The target is a DUF1659 domain-containing protein from Eubacteriales.

Target sequence: MVLESREFPSALQLVYDMGTDGDGKKITRRRSYSNVKPDAVDQDLYDVAITLIGLQTNVANQILVNEKTELVNV

Starting antibody Fv, with each chain numbered sequentially: VH: EVQLVESGGGLVQPGGSLRLSCAASGFTFSYYSSVWVRQAPGKGLEWVAFISSDGSSTYYADTMKGRFTISRDNSKNTLYLQMNSLRAEDTAVYYCTRTEGGRRWADVWGQGTLVTVSS VL: DIQMTQSPSSLSASVGDRVTITCSASSSIFRIYWYQQKPGKSPKPWIYRTSNLDSGVPSRFSGSGSGTDFTLTISSLQPEDFATYYCQHDYTKTTTFGQGTKVEIK

Structure prediction before any mutation:
Amino acid sequence: MVLESREFPSALQLVYDMGTDGDGKKITRRRSYSNVKPDAVDQDLYDVAITLIGLQTNVANQILVNEKTELVNV
Amino acid sequence: EVQLVESGGGLVQPGGSLRLSCAASGFTFSYYSSVWVRQAPGKGLEWVAFISSDGSSTYYADTMKGRFTISRDNSKNTLYLQMNSLRAEDTAVYYCTRTEGGRRWADVWGQGTLVTVSS
Amino acid sequence: DIQMTQSPSSLSASVGDRVTITCSASSSIFRIYWYQQKPGKSPKPWIYRTSNLDSGVPSRFSGSGSGTDFTLTISSLQPEDFATYYCQHDYTKTTTFGQGTKVEIK
């Protein structure tokens, strides 16, 4: 039994600050962009994220990259 | 065992061409991206070129762009580097590598093949 | 492209000494990788994602840093640590290595 790992498409996520509700609780909203190539580099992901943030009105708190790895028994 | 074996190095005249091959064994080659790294005698490591696991993305160091072509044949478990318009400064040991996680981290290295460019 | 500058270029130290090698990036990056190379041999993966030791790397090695400044530390230098160490970034498509730091035993 030989386990290998294989790159799987990533997701770019933007976490927006939506302010607080009437009880003072933080409200956030995530926008997720799937099928990001696993070889995409940080500079390109960041530049795309900044562009997307700049085309809308909410303030972003986080730029996240969710990387996935498939575990395969070969 | 996991292994990368480079071949195709040798002596070549300036302006000449050479094709390097790298045979992969002991792992599923098509799951991994690959990088060529070179090292001139007595010098440090220099990244040359990258190819994604399915071959859809390639990137080159600026000094090699237009002269070198990275390619792969996943059915033959083989990575290639076509080198054209060779110059004396291309003299180096060329290493084939496997990158883990798509982040250019080279977790497996071959033993290298020497390319000497001299008149 | 991002330039990776290692310091020092070489050093001599005695067995048992604490050794620190630095790697500075020309602009802020998220992580680096380290490789060890002995004369006449291929480089070996050593530390990945700044601080994670590759399999088989002795616990006397550690990595740290963020932004532009990263370090590799050997807490108690051993004779088998004589080698050249290279850092590398993964921030851009055209990655680069540092120029290397040669560690020699006095």
């Amino acid at each position: 039994m030989v386990l290998e790992s294989r790159e799987f498409p990533s997701a770019l996520q933007l976490v927006y600050d939506m302010g607080t509700d009437g009880d003072g609780k933080k409200i956030t909203r995530r926008r997720s962009y799937s099928n990001v190539k696993p070889d995409a580099v940080d500079q390109d992901l960041y530049d795309v994220a900044i562009t997307l943030i700049g085309l809308q009105t909410n303030v972003a708190n986080q730029i996240l990259v969710n990387e996935k790895t498939e575990l395969v028994n070969v | 065992e996991v292994q990368l074996v480079e071949s195709g190095g040798g002596l070549v005249q300036p302006g000449g061409s050479l094709r390097l091959s790298c045979a992969a064994s002991g792992f599923t080659f098509s799951y991994y991206s690959s990088v060529w790294v070179r090292q001139a005698p007595g010098k440090g490591l220099e990244w040359v070129a990258f190819i994604s696991s399915d071959g859809s993305s390639t990137y080159y160091a600026d000094t090699m762009k237009g002269r070198f072509t990275i390619s792969r044949d996943n059915s033959k478990n083989t990575l290639y580097l076509q080198m054209n318009s060779l110059r004396a400064e291309d003299t180096a040991v060329y290493y084939c590598t496997r990158t883990e996680g798509g982040r250019r981290w080279a977790d497996v290295w071959g033993q290298g093949t020497l390319v000497t460019v001299s008149s | 492209d991002i330039q990776m500058t290692q310091s020092p270029s070489s050093l001599s130290a005695s067995v048992g000494d604490r050794v620190t090698i630095t790697c500075s990036a020309s602009s802020s990056i998220f992580r680096i990788y380290w490789y060890q190379q002995k004369p006449g041999k291929s480089p070996k993966p050593w530390i990945y994602r700044t601080s994670n030791l590759d399999s088989g790397v002795p616990s006397r090695f550690s990595g740290s840093g963020s932004g532009t400044d990263f370090t590799l530390t050997i807490s108690s230098l051993q004779p088998e640590d004589f080698a050249t160490y290279y850092c590398q970034h993964d921030y851009t498509k055209t990655t680069t290595f540092g120029q290397g730091t040669k560690v020699e035993i006095k």

All structures and effects on binding described here are computed, not measured, and may be mistaken.

The first variant combines heavy-chain Y31->W with light-chain R31->K and is predicted to bind better than the starting design. In CDR-H1, the tyrosine lies against target E4, R6, V72 and V74, and the tryptophan covers the same strand surface except for V74. In CDR-L1, lysine keeps the arginine's salt bridge to target D42. Meanwhile, heavy-chain Y59 loses its hydrogen bond to target D39, and heavy-chain R103 its salt bridge to target D42. These contacts do not explain the gain, and neither substitution can be credited alone. Both enter the baseline, the best design so far.

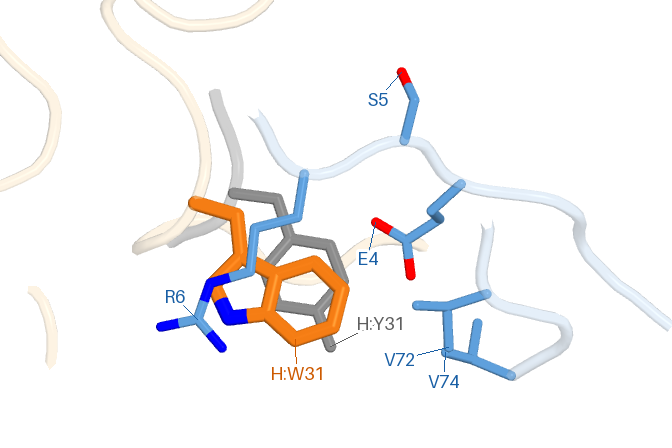
Heavy-chain Y31->W beside target E4, R6, V72 and V74, with the old side chain gray, the new one orange and the target's residues blue. Each close-up shows one of several predicted models, with close polar atoms joined by dashes; the text follows the consensus of the predictions, so the two can differ.

Light-chain F30->G scores far below the baseline and is dropped. The phenylalanine rests on helical target residues D42 and Y46, and without it the complex cannot be modelled reliably. Glycine removes the packing surface and loosens the backbone, either of which could unsettle CDR-L1.

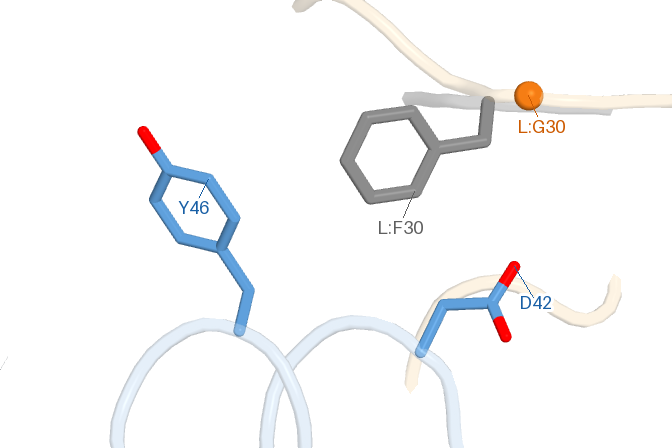
Light-chain F30->G with target D42 and Y46.

With heavy-chain T28->H and light-chain K31->Y, the antibody is predicted to bind worse, so neither is kept. Histidine preserves the threonine's backbone and side-chain hydrogen bonds to target E4 and adds packing there, as does heavy-chain Y32. The new tyrosine, however, only grazes target D42, and light-chain F30 slips off target Y46. Heavy-chain R103 regains its salt bridge to target D42, but that may be a poor replacement for the one lost from the lysine.

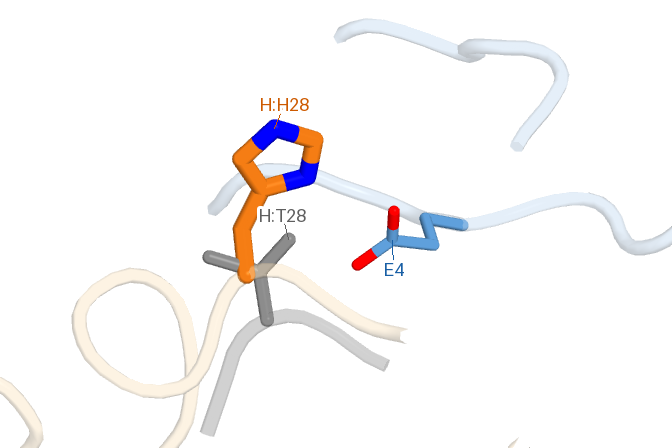
Heavy-chain T28->H with target E4.

Pairing heavy-chain T28->D with heavy-chain W31->Y also scores below the baseline, which stands. Aspartate retains only the backbone hydrogen bond to target E4 and brings a negative charge toward that glutamate. The tyrosine now packs only on target R6, giving up target E4 and V72. Since tyrosine covers more of this surface in the starting design, the aspartate may be disturbing the loop.

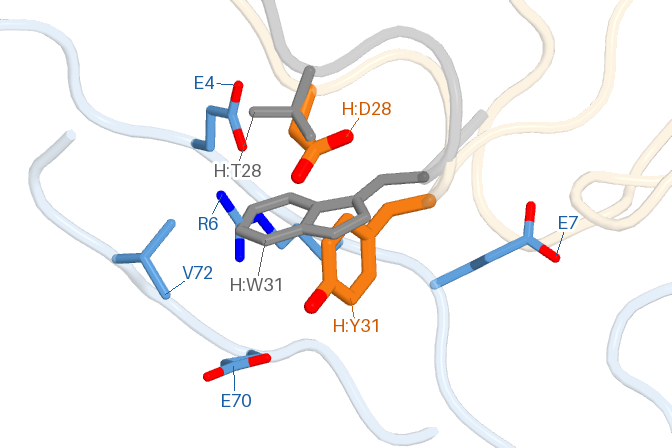
Heavy-chain T28->D and W31->Y with target E4, R6 and V72.

Heavy-chain S57->E together with light-chain D90->K is predicted to bind far worse and is discarded. In the baseline, the serine hydrogen-bonds to target D39, and the aspartate sits near the like charge of target D42. Reversing that charge looks attractive on paper, but the variant has no trustworthy pose to inspect. Glutamate may be repelled by target D39, or lysine may fit badly within CDR-L3.

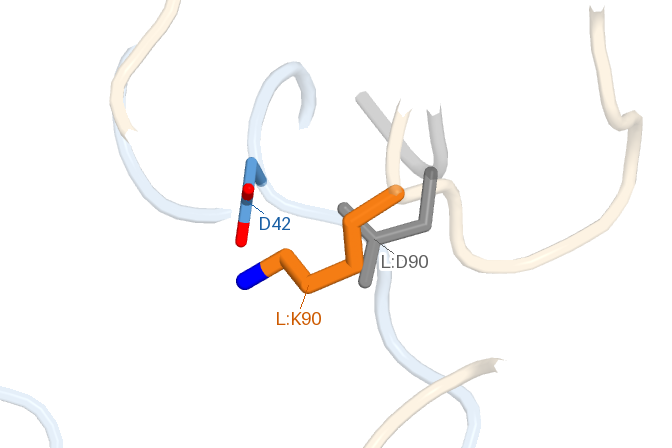
Light-chain D90->K near target D42, with the variant overlaid on the earlier design's pose.

The combination of heavy-chain R104->Y and light-chain K93->F falls far below the baseline and is set aside. The arginine hydrogen-bonds to the backbone of target D39, while the lysine lies along target V41 and pairs with target D44. The variant's placement is uncertain, but trading two flexible cations for rigid rings plausibly suits this acidic stretch poorly.

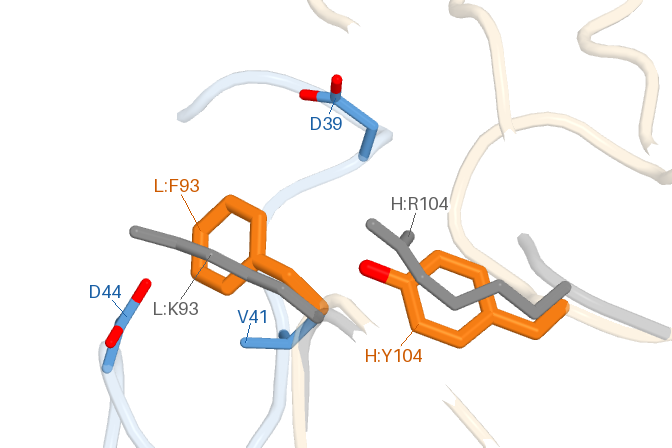
Heavy-chain R104->Y and light-chain K93->F with target D39, V41 and D44, overlaid on the earlier design's pose.

Heavy-chain S53->Y scores about level with the baseline and is not adopted. The serine in CDR-H2 has no consistent partner, and even tyrosine only brushes target P38. The position seems to have room for a ring but little for it to grip.

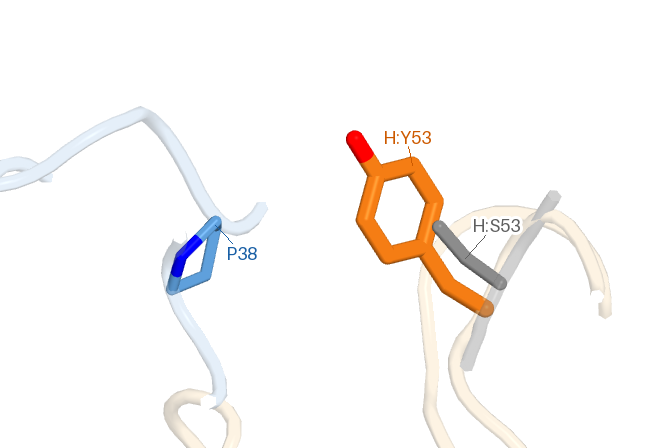
Heavy-chain S53->Y with target P38.

For heavy-chain G101->K, predicted binding is essentially unchanged, and glycine stays. A marginal contact with target E7 becomes real packing, but no salt bridge forms despite the opposite charges. The added contact may just offset the cost of ordering a long side chain in CDR-H3.

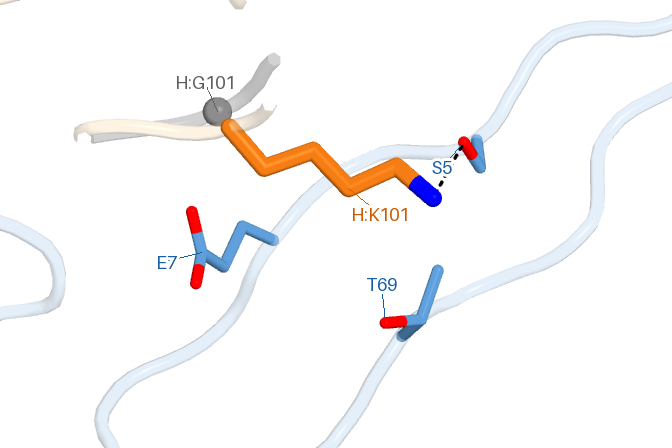
Heavy-chain G101->K with target S5, E7 and T69.

Heavy-chain W31->F is predicted to bind better and becomes part of the baseline. Phenylalanine keeps the contacts with target E4, R6 and V72 and recovers V74. A compact, nonpolar ring probably fits well among the valines and the aliphatic stems of the charged residues. The starting tyrosine reaches the same residues, so fit may matter as much as reach.

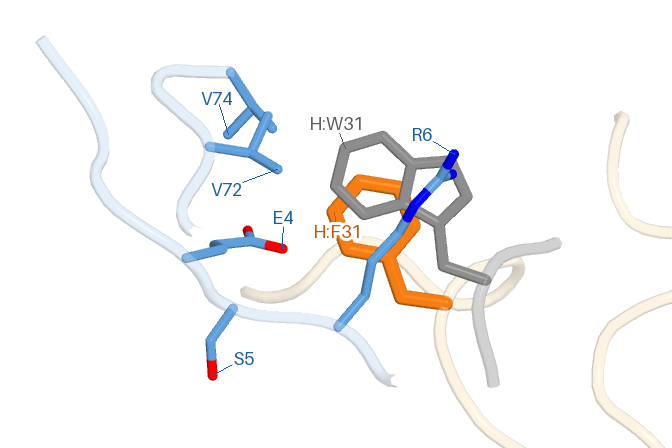
Heavy-chain W31->F with target E4, R6, V72 and V74.

Light-chain R49->W with light-chain T92->S scores below this new baseline and is rejected. The arginine's salt bridge to target E67 disappears, and tryptophan finds no stable contact in its place. Serine, lacking the threonine's methyl group, trades packing on target Q43 for glancing contacts with target V41 and Q43. Either loss could account for the decline.

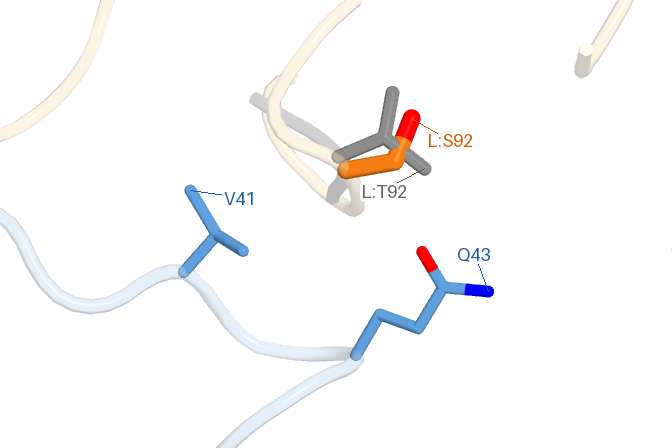
Light-chain T92->S with target V41 and Q43.

Predicted binding is worse with heavy-chain S57->K and light-chain F30->L, so the baseline holds. Lysine replaces the hydrogen bond to target D39 with a salt bridge and packing, but it also approaches the positive target K37, and heavy-chain F50 loses its contact with target D39. Leucine still touches target D42 but no longer target Y46. As with glycine, this suggests that light-chain position 30 benefits from a ring, although the lysine may share the blame.

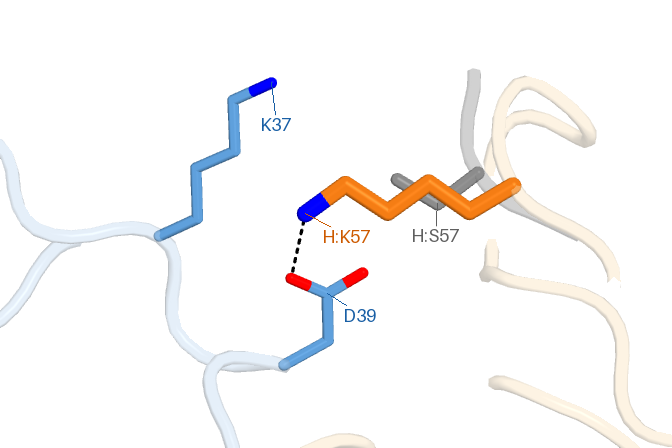
Heavy-chain S57->K with target K37 and D39.

Heavy-chain G102->F plus light-chain T92->I is predicted to bind much worse, and neither carries forward. The glycine hydrogen-bonds to target E7 through its backbone, and the threonine rests on target Q43. No dependable pose emerges for the variant. A ring could crowd a spot where the CDR-H3 backbone approaches the target closely, though the isoleucine's part cannot be separated out.

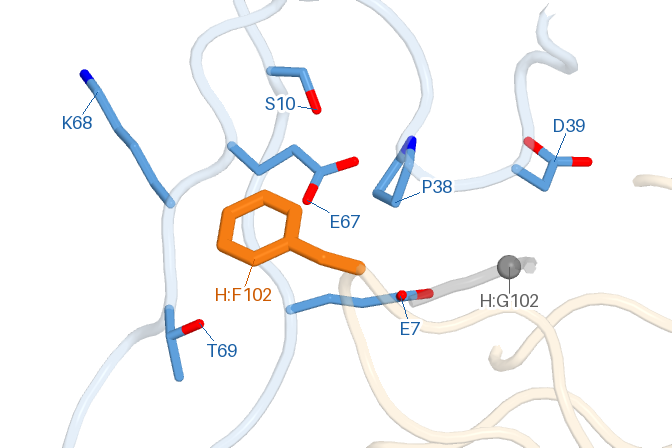
Heavy-chain G102->F with target E7, P38, D39 and E67, overlaid on the earlier design's pose.

A variant carrying heavy-chain Y32->K and light-chain T95->S scores above the baseline and replaces it. The tyrosine's hydrogen bond to the backbone of target S5 gives way to a faint contact from lysine. Light-chain position 95 has no lasting target contact before or after, and light-chain K93 stops packing on target V41. The contacts leave the improvement unexplained, though extra positive charge facing an acidic surface is one possibility.

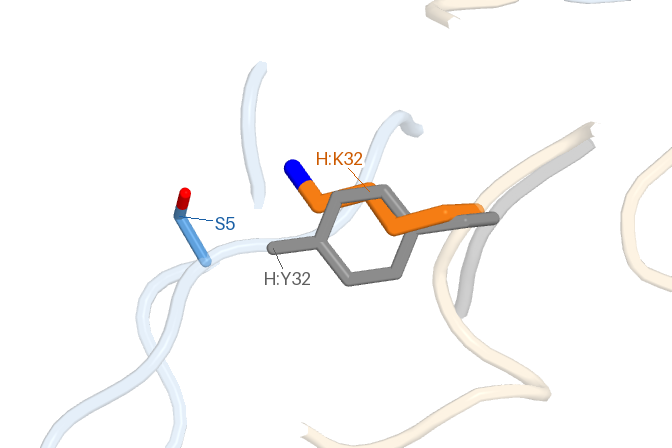
Heavy-chain Y32->K with target S5.

Heavy-chain R103->K makes no appreciable difference to predicted binding, and arginine remains. In this baseline the arginine hardly reaches target E67, whereas lysine forms a salt bridge with it. Light-chain R49 already pairs with that glutamate, so another partner may add little.

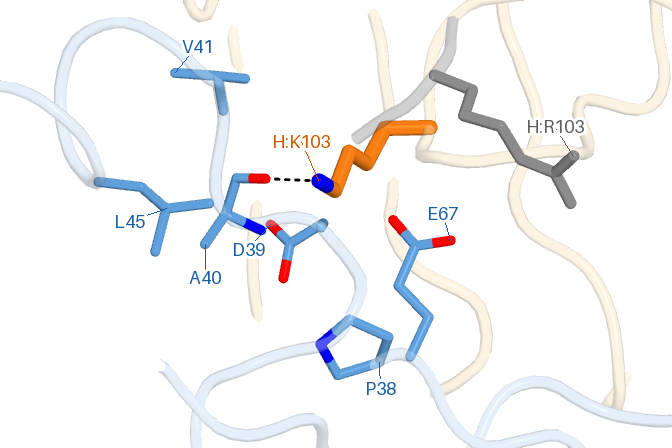
Heavy-chain R103->K with target P38, D39 and E67.

Heavy-chain S57->D scores on a par with the baseline and is not retained. Aspartate exchanges the hydrogen bond to target D39 for packing against it and gains a salt bridge to target K37, but now sits beside the like charge of target D39. This mirrors the lysine variant: either charge meets both attraction and repulsion here, and the two may roughly cancel.

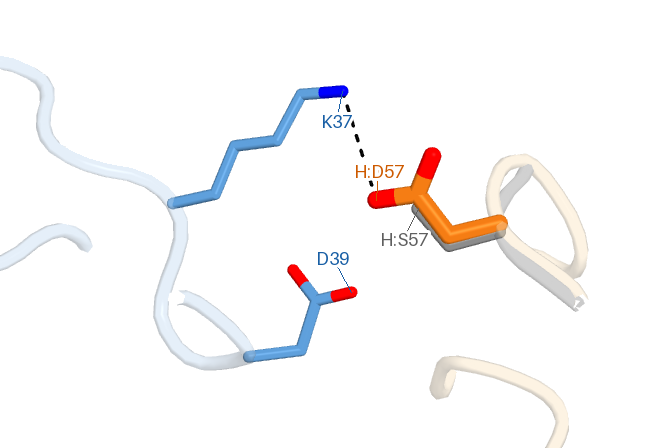
Heavy-chain S57->D with target K37 and D39.

Heavy-chain F31->R with light-chain Y91->F is predicted to bind worse and is not taken forward. Arginine abandons target E4, V72 and V74 and packs only on target R6, a like charge. The light-chain phenylalanine preserves the packing on target D42 and Q43 and the backbone hydrogen bond to Q43, and adds one to D42. The arginine is therefore the likelier cause.

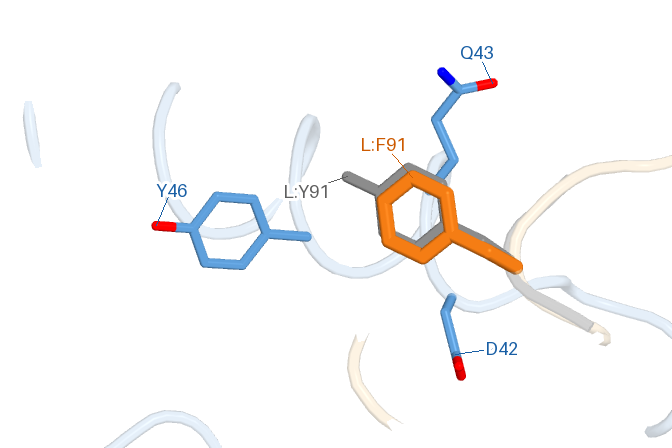
Light-chain Y91->F with target D42, Q43 and Y46.

The best design overall carries heavy-chain Y31->F and Y32->K with light-chain R31->K and T95->S. It is predicted to bind far better than the start, with moderate confidence in the modelled interface.

Its sequence: VH: EVQLVESGGGLVQPGGSLRLSCAASGFTFSFKSSVWVRQAPGKGLEWVAFISSDGSSTYYADTMKGRFTISRDNSKNTLYLQMNSLRAEDTAVYYCTRTEGGRRWADVWGQGTLVTVSS VL: DIQMTQSPSSLSASVGDRVTITCSASSSIFKIYWYQQKPGKSPKPWIYRTSNLDSGVPSRFSGSGSGTDFTLTISSLQPEDFATYYCQHDYTKTSTFGQGTKVEIK

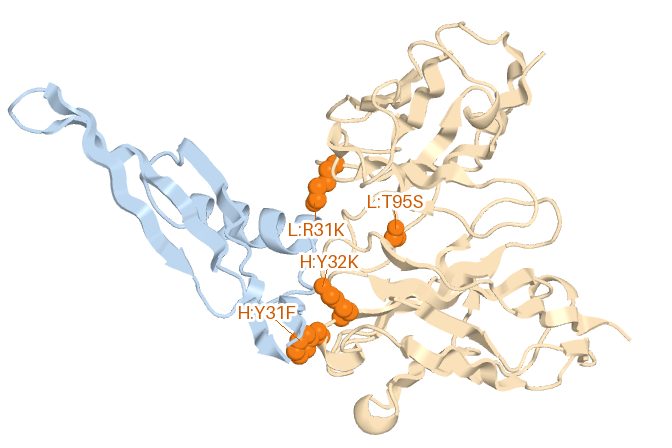
The whole final complex, with the target pale blue, the antibody pale orange and the side chains that differ from the start as orange spheres.

Against this target, the predictions favor aromatic packing at two separate patches. Heavy-chain position 31 does best with phenylalanine over target E4, R6, V72 and V74, while light-chain F30 covers target D42 and Y46. Light-chain Y91 and T92 extend that helical contact to target Q43. Positive side chains at light-chain positions 31, 49 and 93 pair with target D42, E67 and D44, respectively. Small neutral hydroxyl residues serve well at heavy-chain T28 and S57, bonding to target E4 and D39. Heavy-chain F50 also packs on target D39, and in the best design the backbones of heavy-chain G101 and G102 bond to target E7 and P38.

The clearest thing to avoid is stripping the side chain from light-chain F30. With less certainty, because the substitutions come in pairs, the predictions also disfavor replacing the interface cations with aromatics, adding bulk at heavy-chain G102, and placing aspartate at heavy-chain position 28 or arginine at heavy-chain position 31. An extra salt bridge alone, as at heavy-chain positions 57 and 103, brings no predicted gain.